Stepwise changes to a nanobody directed at an actinomycete carrier domain

The target was a carrier domain-containing protein from Actinomycetes.

Target sequence: MTEASWPERFEAVLRSLIPLLPADEPLAPDLKLQQAGLDSLATVNLLIELEDTFDITFPDEMLKASTVSTPAALWATLDGLIALSGDRSGRG

Starting nanobody, numbered sequentially along the chain: EVQLQASGGGLVQAGGSLRLSCAASRSISSIKVMGWYRQAPGKQRELVASIFREVLPLYPDSVKGRFAISRDNAENTVYLQMNSLKPEDTAVYYCNTQRGRDDFFWGQGTQVTVSS

This is the structural model for those sequences.
């Protein structure tokens, strides 16, 4: 049924930064986030909050506009980083 | 605590350019986000440019293509290159650091005045 599977905490962070999206409207995987109200400050806050929430660091090569274009694109990147973070133990 | 000192403001004719500098009192290499905001009389302070680490600059549409933020961690300095200036850009410009969504440190501002 759901094509993209992302945790509720991912959706909560994202929705907190696009408040014009109605709470009863599904967060579509292909929603164009900038058209939905994710402006420049909200984008900065989104990246900060995701790194903090999931205890990851976006690599420099992944910090680009396409990464934050849709929920699916953002989650795909983040999900991959979470998996790599679990494989790279040794950071306190 | 980091202290931020913005400089480079002044009076410039419309169509002109200015480069603002923001010197930090200590290393900024661990600071995720630095930015420039501006406040005109009677208006709220608004984002002008932000840079996530040294890599991702972000701009509102009002300045996109005209302003460029850059960050030099080795020099502990953030810059704002402002081109094609308009009278609407007249404001006090502030630099800041940001560690979290609501965790800002602000520097002293520098006045930019664009005459028609």
């Amino acid at each position: 049924m759901t094509e993209a599977s992302w945790p509720e905490r991912f959706e909560a962070v994202l929705r907190s930064l696009i408040p014009l999206l109605p709470a009863d409207e599904p967060l579509a995987p292909d929603l164009k986030l900038q058209q939905a109200g994710l402006d420049s400050l909200a984008t900065v806050n989104l990246l900060i909050e995701l790194e903090d929430t999931f205890d990851i660091t976006f690599p420099d090569e992944m910090l680009k506009a396409s990464t934050v274009s849709t929920p699916a694109a953002l989650w795909a990147t983040l999900d991959g980083l979470i998996a790599l973070s679990g494989d790279r133990s040794g950071r306190g | 605590e980091v202290q931020l000192q913005a400089s480079g403001g002044g009076l410039v004719q419309a169509g002109g350019s200015l480069r603002l500098s923001c010197a930090a009192s200590r290393s900024i290499s661990s600071i995720k986000v630095m930015g420039w905001y501006r406040q005109a009389p009677g208006k709220q302070r608004e984002l002008v440019a932000s840079i996530f680490r040294e890599v991702l600059p972000l701009y509102p549409d009002s300045v996109k293509g005209r302003f460029a933020i850059s960050r030099d961690n080795a020099e502990n300095t953030v810059y704002l290159q402002m081109n094609s200036l308009k009278p609407e850009d007249t404001a006090v410009y502030y630099c800041n650091t940001q560690r979290g969504r609501d965790d800002f440190f602000w520097g002293q501002g520098t006045q930019v005045t664009v005459s028609s």

All structures and effects on binding described here were estimated by computation, and none was measured.

In step 1, binder Leu56 in CDR2 was changed to Gly, and the variant ranked far worse than the starting design, which remained the template (the best design so far). Leucine had rested against target Leu63. With glycine no reliable complex could be modelled, suggesting that the interface depended on a nonpolar side chain here.

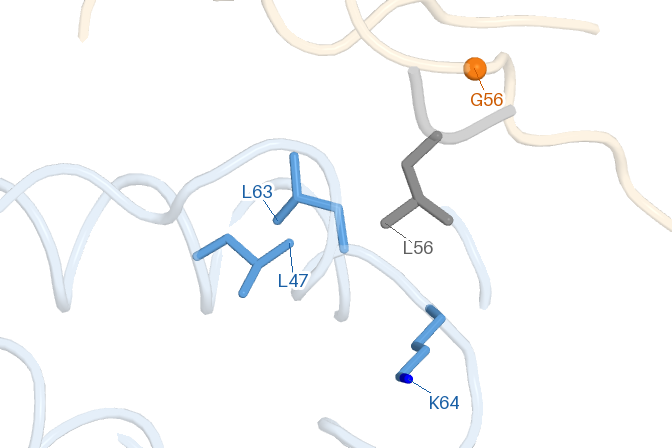
Leu56 to Gly near target Leu47, Leu63 and Lys64, with the old side chain gray, the new one orange and target residues blue. Each close-up shows one of several predicted models, with close polar atoms joined by dashes; the text follows the consensus of the predictions, so the two can differ.

Step 2 changed binder Gln98 in CDR3 to Trp, and computed binding went down sharply. Glutamine had hydrogen-bonded to target Asn45 and lain against Ile48. The indole met target Leu41 and Val44 instead, which apparently did not compensate for losing the contacts of the slimmer amide.

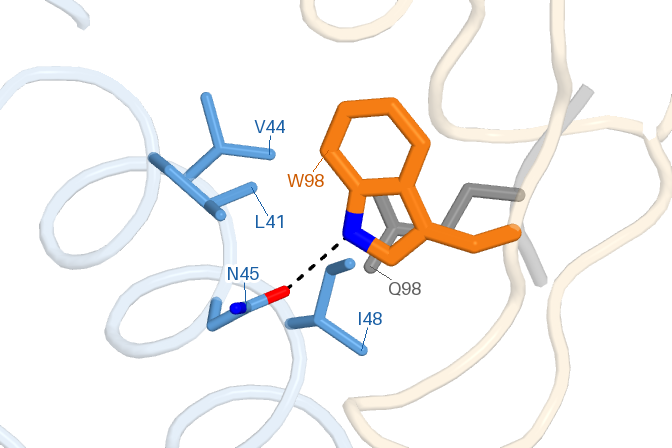
Gln98 to Trp, with target Leu41, Val44, Asn45 and Ile48.

Changing binder Val33 in CDR1 to Leu in step 3 gave a far lower-ranking design. Valine had fitted against target Val44 and Ile48, whereas the leucine variant had no dependable predicted placement. Both residues are hydrophobic, so the difficulty was probably one of length or shape.

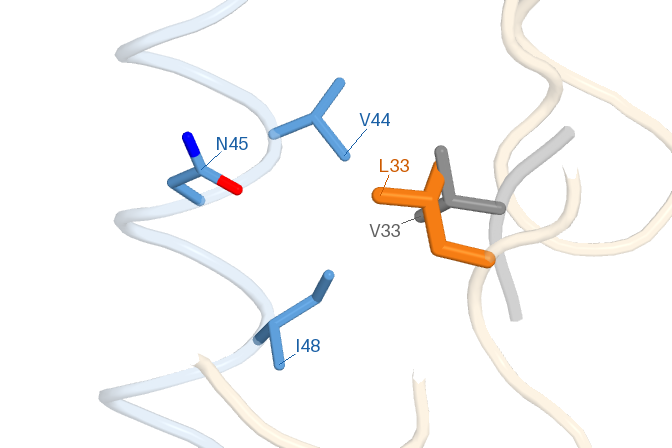
Val33 to Leu, with target Val44, Asn45 and Ile48.

In step 4, binder Lys32 in CDR1 became Arg, and predicted binding was stronger. Lysine had formed a salt bridge with target Glu51. Arginine kept it, added another with Asp52 and leaned on Ile48, although binder Leu58 lost contact with target Ser40. The broad guanidinium group seemed well suited to this acidic stretch of helix, and the variant became the template.

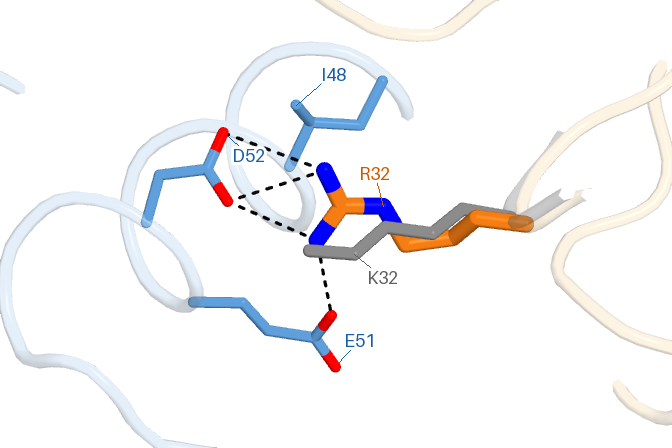
Lys32 to Arg, with target Ile48, Glu51 and Asp52.

Step 5, binder Arg53 to Gly in CDR2, left the ranking essentially unchanged, and the template was kept. A salt bridge to target Glu51 and a hydrogen bond to the backbone of target Phe58 disappeared. Binder Arg32 took over that backbone bond while leaving target Ile48 and Asp52, and binder Arg101 lost its packing against target Glu49. The substitution of one arginine for the other may explain why the removal cost so little.

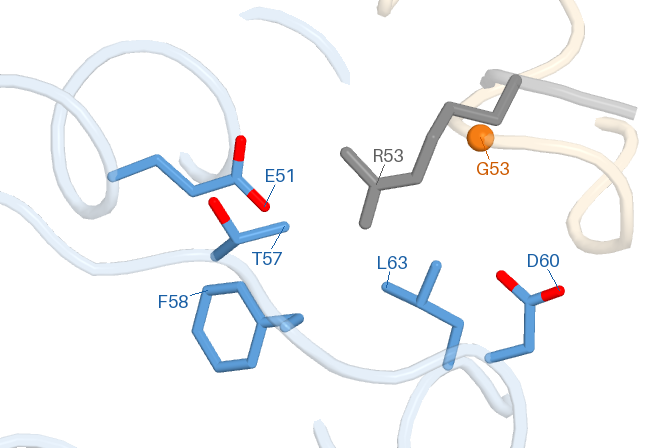
Arg53 to Gly, with target Glu51, Phe58 and Asp60 among the residues drawn.

Step 6 combined binder Ser50 to Tyr in CDR2 with Arg99 to Gly in CDR3, and the pair was far inferior by the score. Serine had only grazed target Val44, while tyrosine pressed against Leu41 and Val44. Glycine gave up the arginine's faint contact with target Ile48 and Asp52. Binder Leu58 replaced binder Leu47 against target Ser40, and binder Gln98 lost its hold on target Asn45 and Ile48. The ring may have displaced its neighbours, but the effects of the two changes could not be separated.

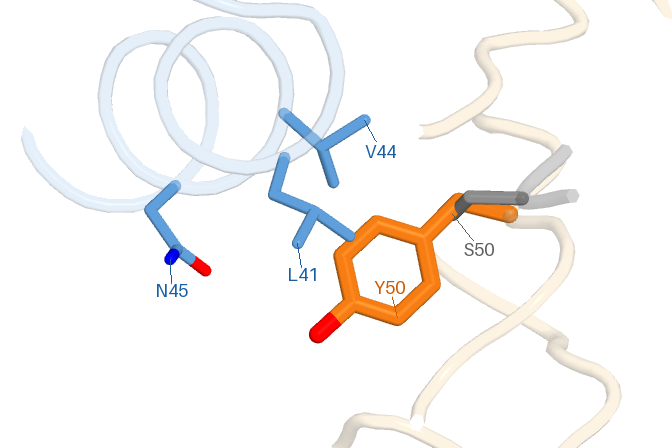
Ser50 to Tyr, with target Leu41, Val44 and Asn45.

In step 7, binder Gly100 in CDR3 was changed to Gln, with no appreciable shift in computed binding, so the template stood. Glycine had brushed target Ile48, and glutamine reached Ile48 and Asp52 just as lightly, as might be expected at the rim of an interface.

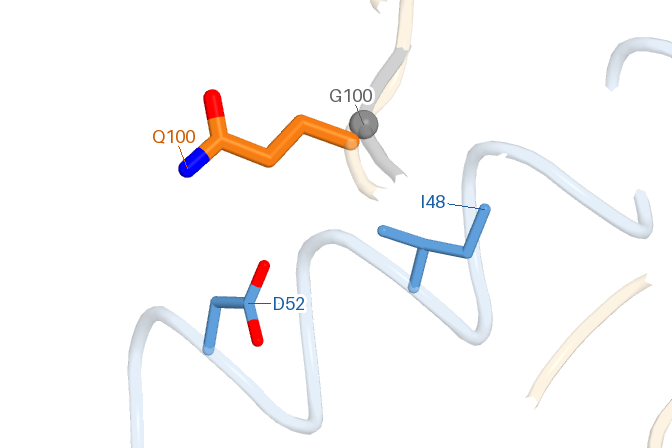
Gly100 to Gln, with target Ile48 and Asp52.

Step 8 changed binder Phe52 in CDR2 to Gln, and predicted binding was much weaker. The phenyl ring had lain among target Leu47, Ile48, Glu51 and Leu63, of which glutamine retained only Leu63. A flexible polar amide was probably a poor cover for this largely hydrophobic surface.

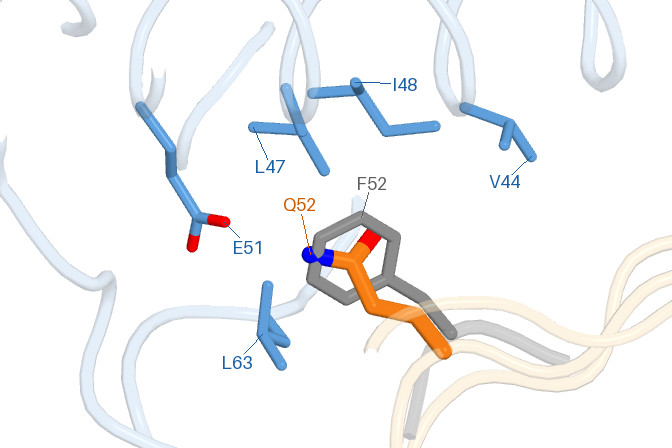
Phe52 to Gln, with target Val44, Leu47, Ile48, Glu51 and Leu63.

With binder Arg32 changed to Gly in step 9, the design ranked far lower. The salt bridges to target Glu51 and Asp52 and the packing on Ile48 were gone, and glycine made no lasting contact. Unlike the arginine at position 53, this one appeared indispensable.

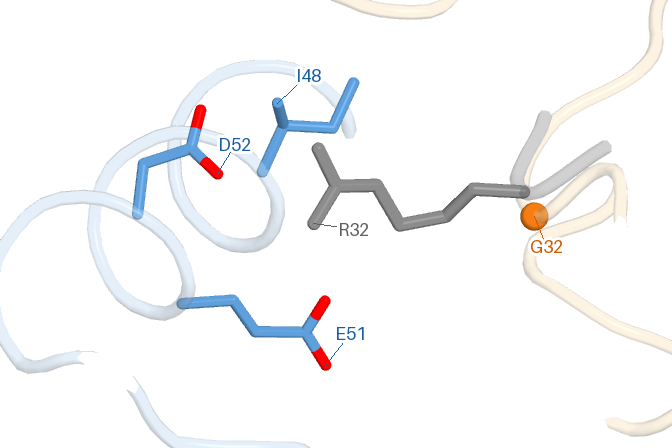
Arg32 to Gly, with target Ile48, Glu51 and Asp52.

In step 10, binder Ser50 became Gly, and computed binding went down. Only a marginal contact with target Val44 was lost, which hardly explained the result. Glycine may have loosened the strand leading into CDR2.

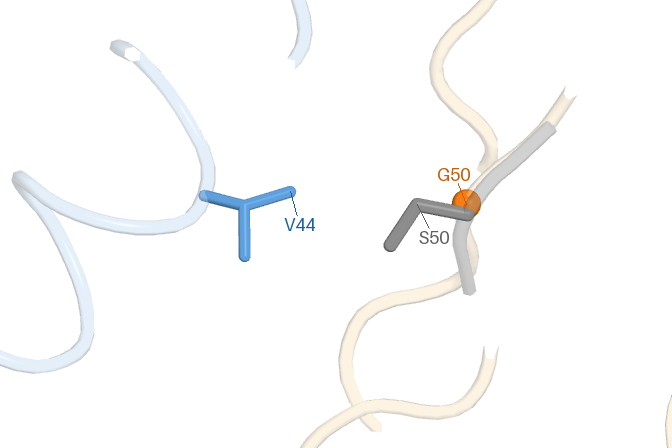
Ser50 to Gly, with target Val44.

Step 11, binder Ser50 to Arg, ranked far worse. Where serine had scarcely reached target Val44, arginine lay against it and hydrogen-bonded to target Asn45 and the backbone of Leu41. However, binder Arg32 came away from target Ile48, and binder Leu47 from target Ser40. As in the tyrosine variant, a large residue here gained contacts while others were lost, which suggested limited room.

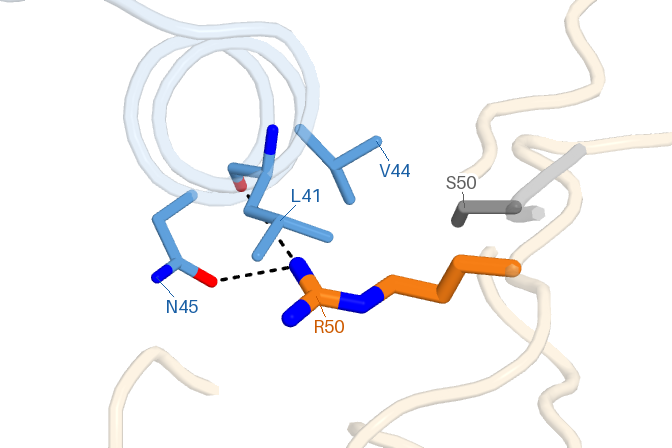
Ser50 to Arg, with target Leu41, Val44 and Asn45.

Step 12 changed binder Leu56 to Phe, and the variant ranked higher. Leucine had reached only target Leu63, whereas the ring also covered Leu47, Lys64 and Ala65. A larger, flat hydrophobic group probably filled this patch between helix and loop more completely. The design, carrying Arg32 and Phe56, became the template.

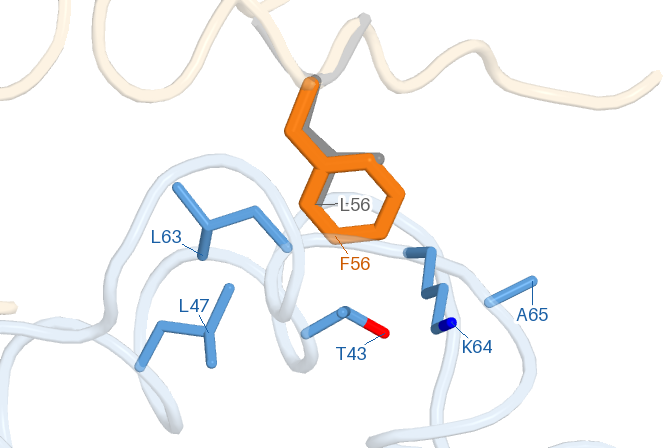
Leu56 to Phe, with target Thr43, Leu47, Leu63, Lys64 and Ala65.

In step 13, binder Arg53 to Gly and Val55 to Thr, both in CDR2, together proved superior by the score. Arg53 had paired with target Glu51 and Asp60 and bonded to the Phe58 backbone, and Val55 had rested on target Asp60 and Leu63. Their replacements merely skimmed Asp60, but binder Glu54 now settled against that residue and made a backbone hydrogen bond to it. Binder Arg32 again moved from target Ile48 and Asp52 to the Phe58 backbone, and binder Val33 left target Val44.

The gain may therefore have come from a repositioned loop. Gly53 alone had been neutral on an earlier template and Thr55 was never tried alone, so neither could be credited individually. Both entered the template.

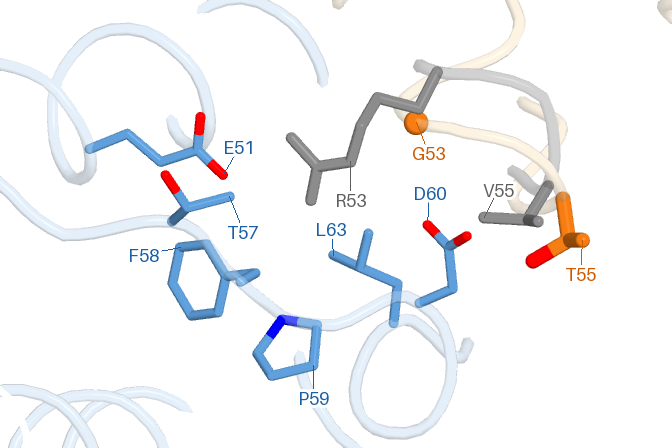
Arg53 to Gly and Val55 to Thr, with target Glu51, Phe58, Asp60 and Leu63 among the residues drawn.

Step 14 changed binder Phe56 to Trp, and predicted binding was weaker. The indole kept the phenyl ring's partners and added target Thr43, while binder Val33 and Phe52 gained contact with target Val44. However, the backbone hydrogen bond from binder Glu54 to target Asp60 was lost, perhaps because the bulkier ring shifted the loop.

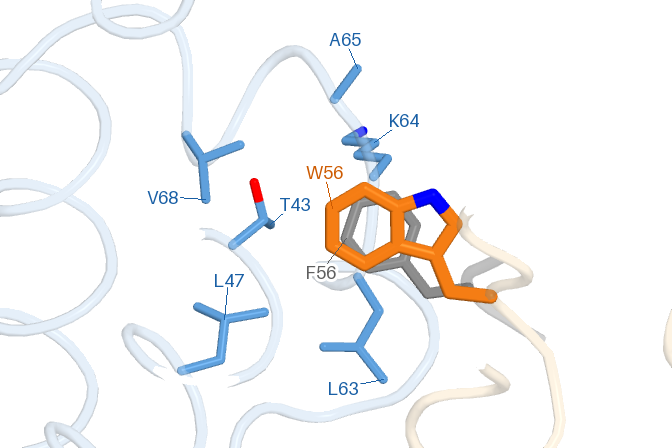
Phe56 to Trp, with target Thr43, Leu47, Leu63, Lys64, Ala65 and Val68.

When binder Phe52 was changed to Leu in step 15, computed binding went down steeply. Leucine held target Leu47 and Leu63 but not Ile48 or Glu51, and binder Glu54 no longer packed against target Asp60. Renewed contacts of binder Val33 with target Val44 and binder Arg101 with target Glu49 did not make up the difference. Together with the glutamine result, this suggested a need for the ring's breadth as well as its hydrophobicity.

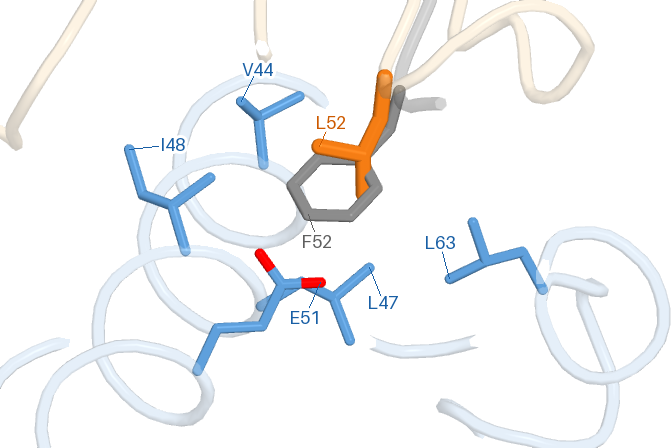
Phe52 to Leu, with target Val44, Leu47, Ile48, Glu51 and Leu63.

Step 16, binder Arg32 to Tyr, gave a design far inferior by the score. Arginine had bridged to target Glu51 and hydrogen-bonded to the Phe58 backbone, and with tyrosine no trustworthy complex was obtained. Since Lys and Arg had served here while Gly and Tyr had not, positive charge was probably the essential feature.

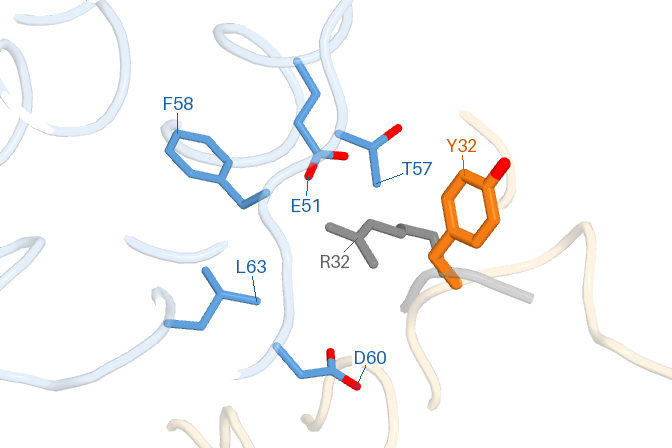
Arg32 to Tyr, laid onto the earlier design's pose, with target Glu51, Phe58 and Asp60 among the residues drawn.

In step 17, binder Phe56 became Tyr, and the variant ranked about level with the template, which was retained. The ring still met target Leu47, Leu63 and Lys64, though no longer Ala65, and the added hydroxyl brought no evident benefit.

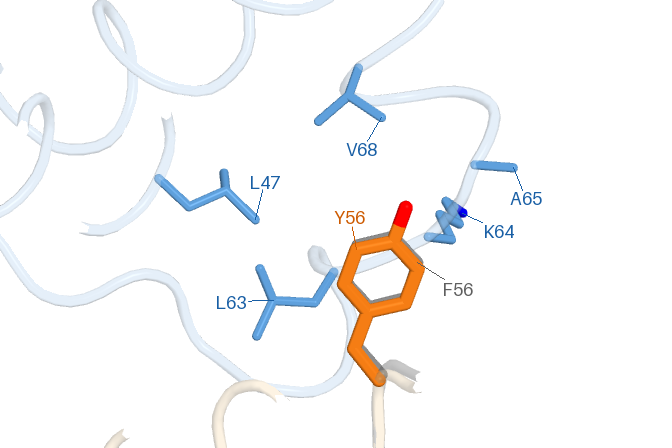
Phe56 to Tyr, with target Leu47, Leu63, Lys64, Ala65 and Val68.

The best design was thus that of step 13, combining Lys32 to Arg, Arg53 to Gly, Val55 to Thr and Leu56 to Phe. It ranked far better than the starting nanobody, and its interface was predicted with confidence.

Final sequence: EVQLQASGGGLVQAGGSLRLSCAASRSISSIRVMGWYRQAPGKQRELVASIFGETFPLYPDSVKGRFAISRDNAENTVYLQMNSLKPEDTAVYYCNTQRGRDDFFWGQGTQVTVSS

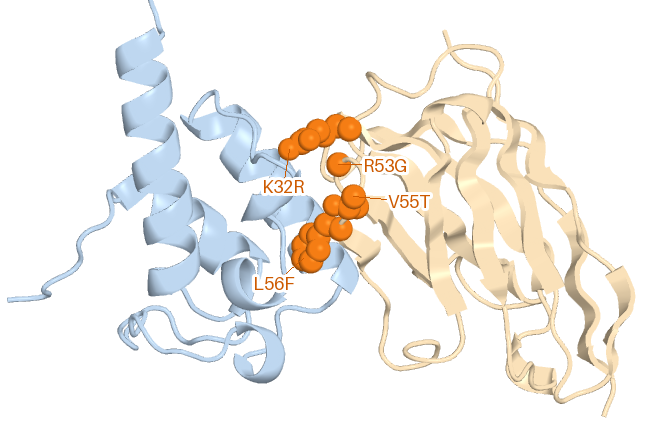
The final complex, with the target pale blue, the binder pale orange and side chains that differ from the start as orange spheres.

Overall, the predictions favored covering the target's hydrophobic patch around Leu47, Ile48 and Leu63 with Phe at binder position 52 and Phe or Tyr at 56, and facing target Glu51 with a positive residue at 32, preferably Arg. They also favored the compact Val33 against target Ile48, Gln98 bonded to target Asn45, and Ser at 50. The Gly53 and Thr55 pair was preferred, with the binder Glu54 backbone meeting target Asp60. Binder Leu47, Leu58 and Arg101 also contributed contacts, the last through a salt bridge to target Glu49, but were never varied.

The predictions disfavored losing the charge at 32 or the ring at 52, placing Gly at 50 or 56, and adding too much bulk, as with Leu33, Arg50, Trp56 or Trp98. Extra contacts brought no predicted benefit in the Arg50 and Trp56 variants, where they came at the expense of existing ones.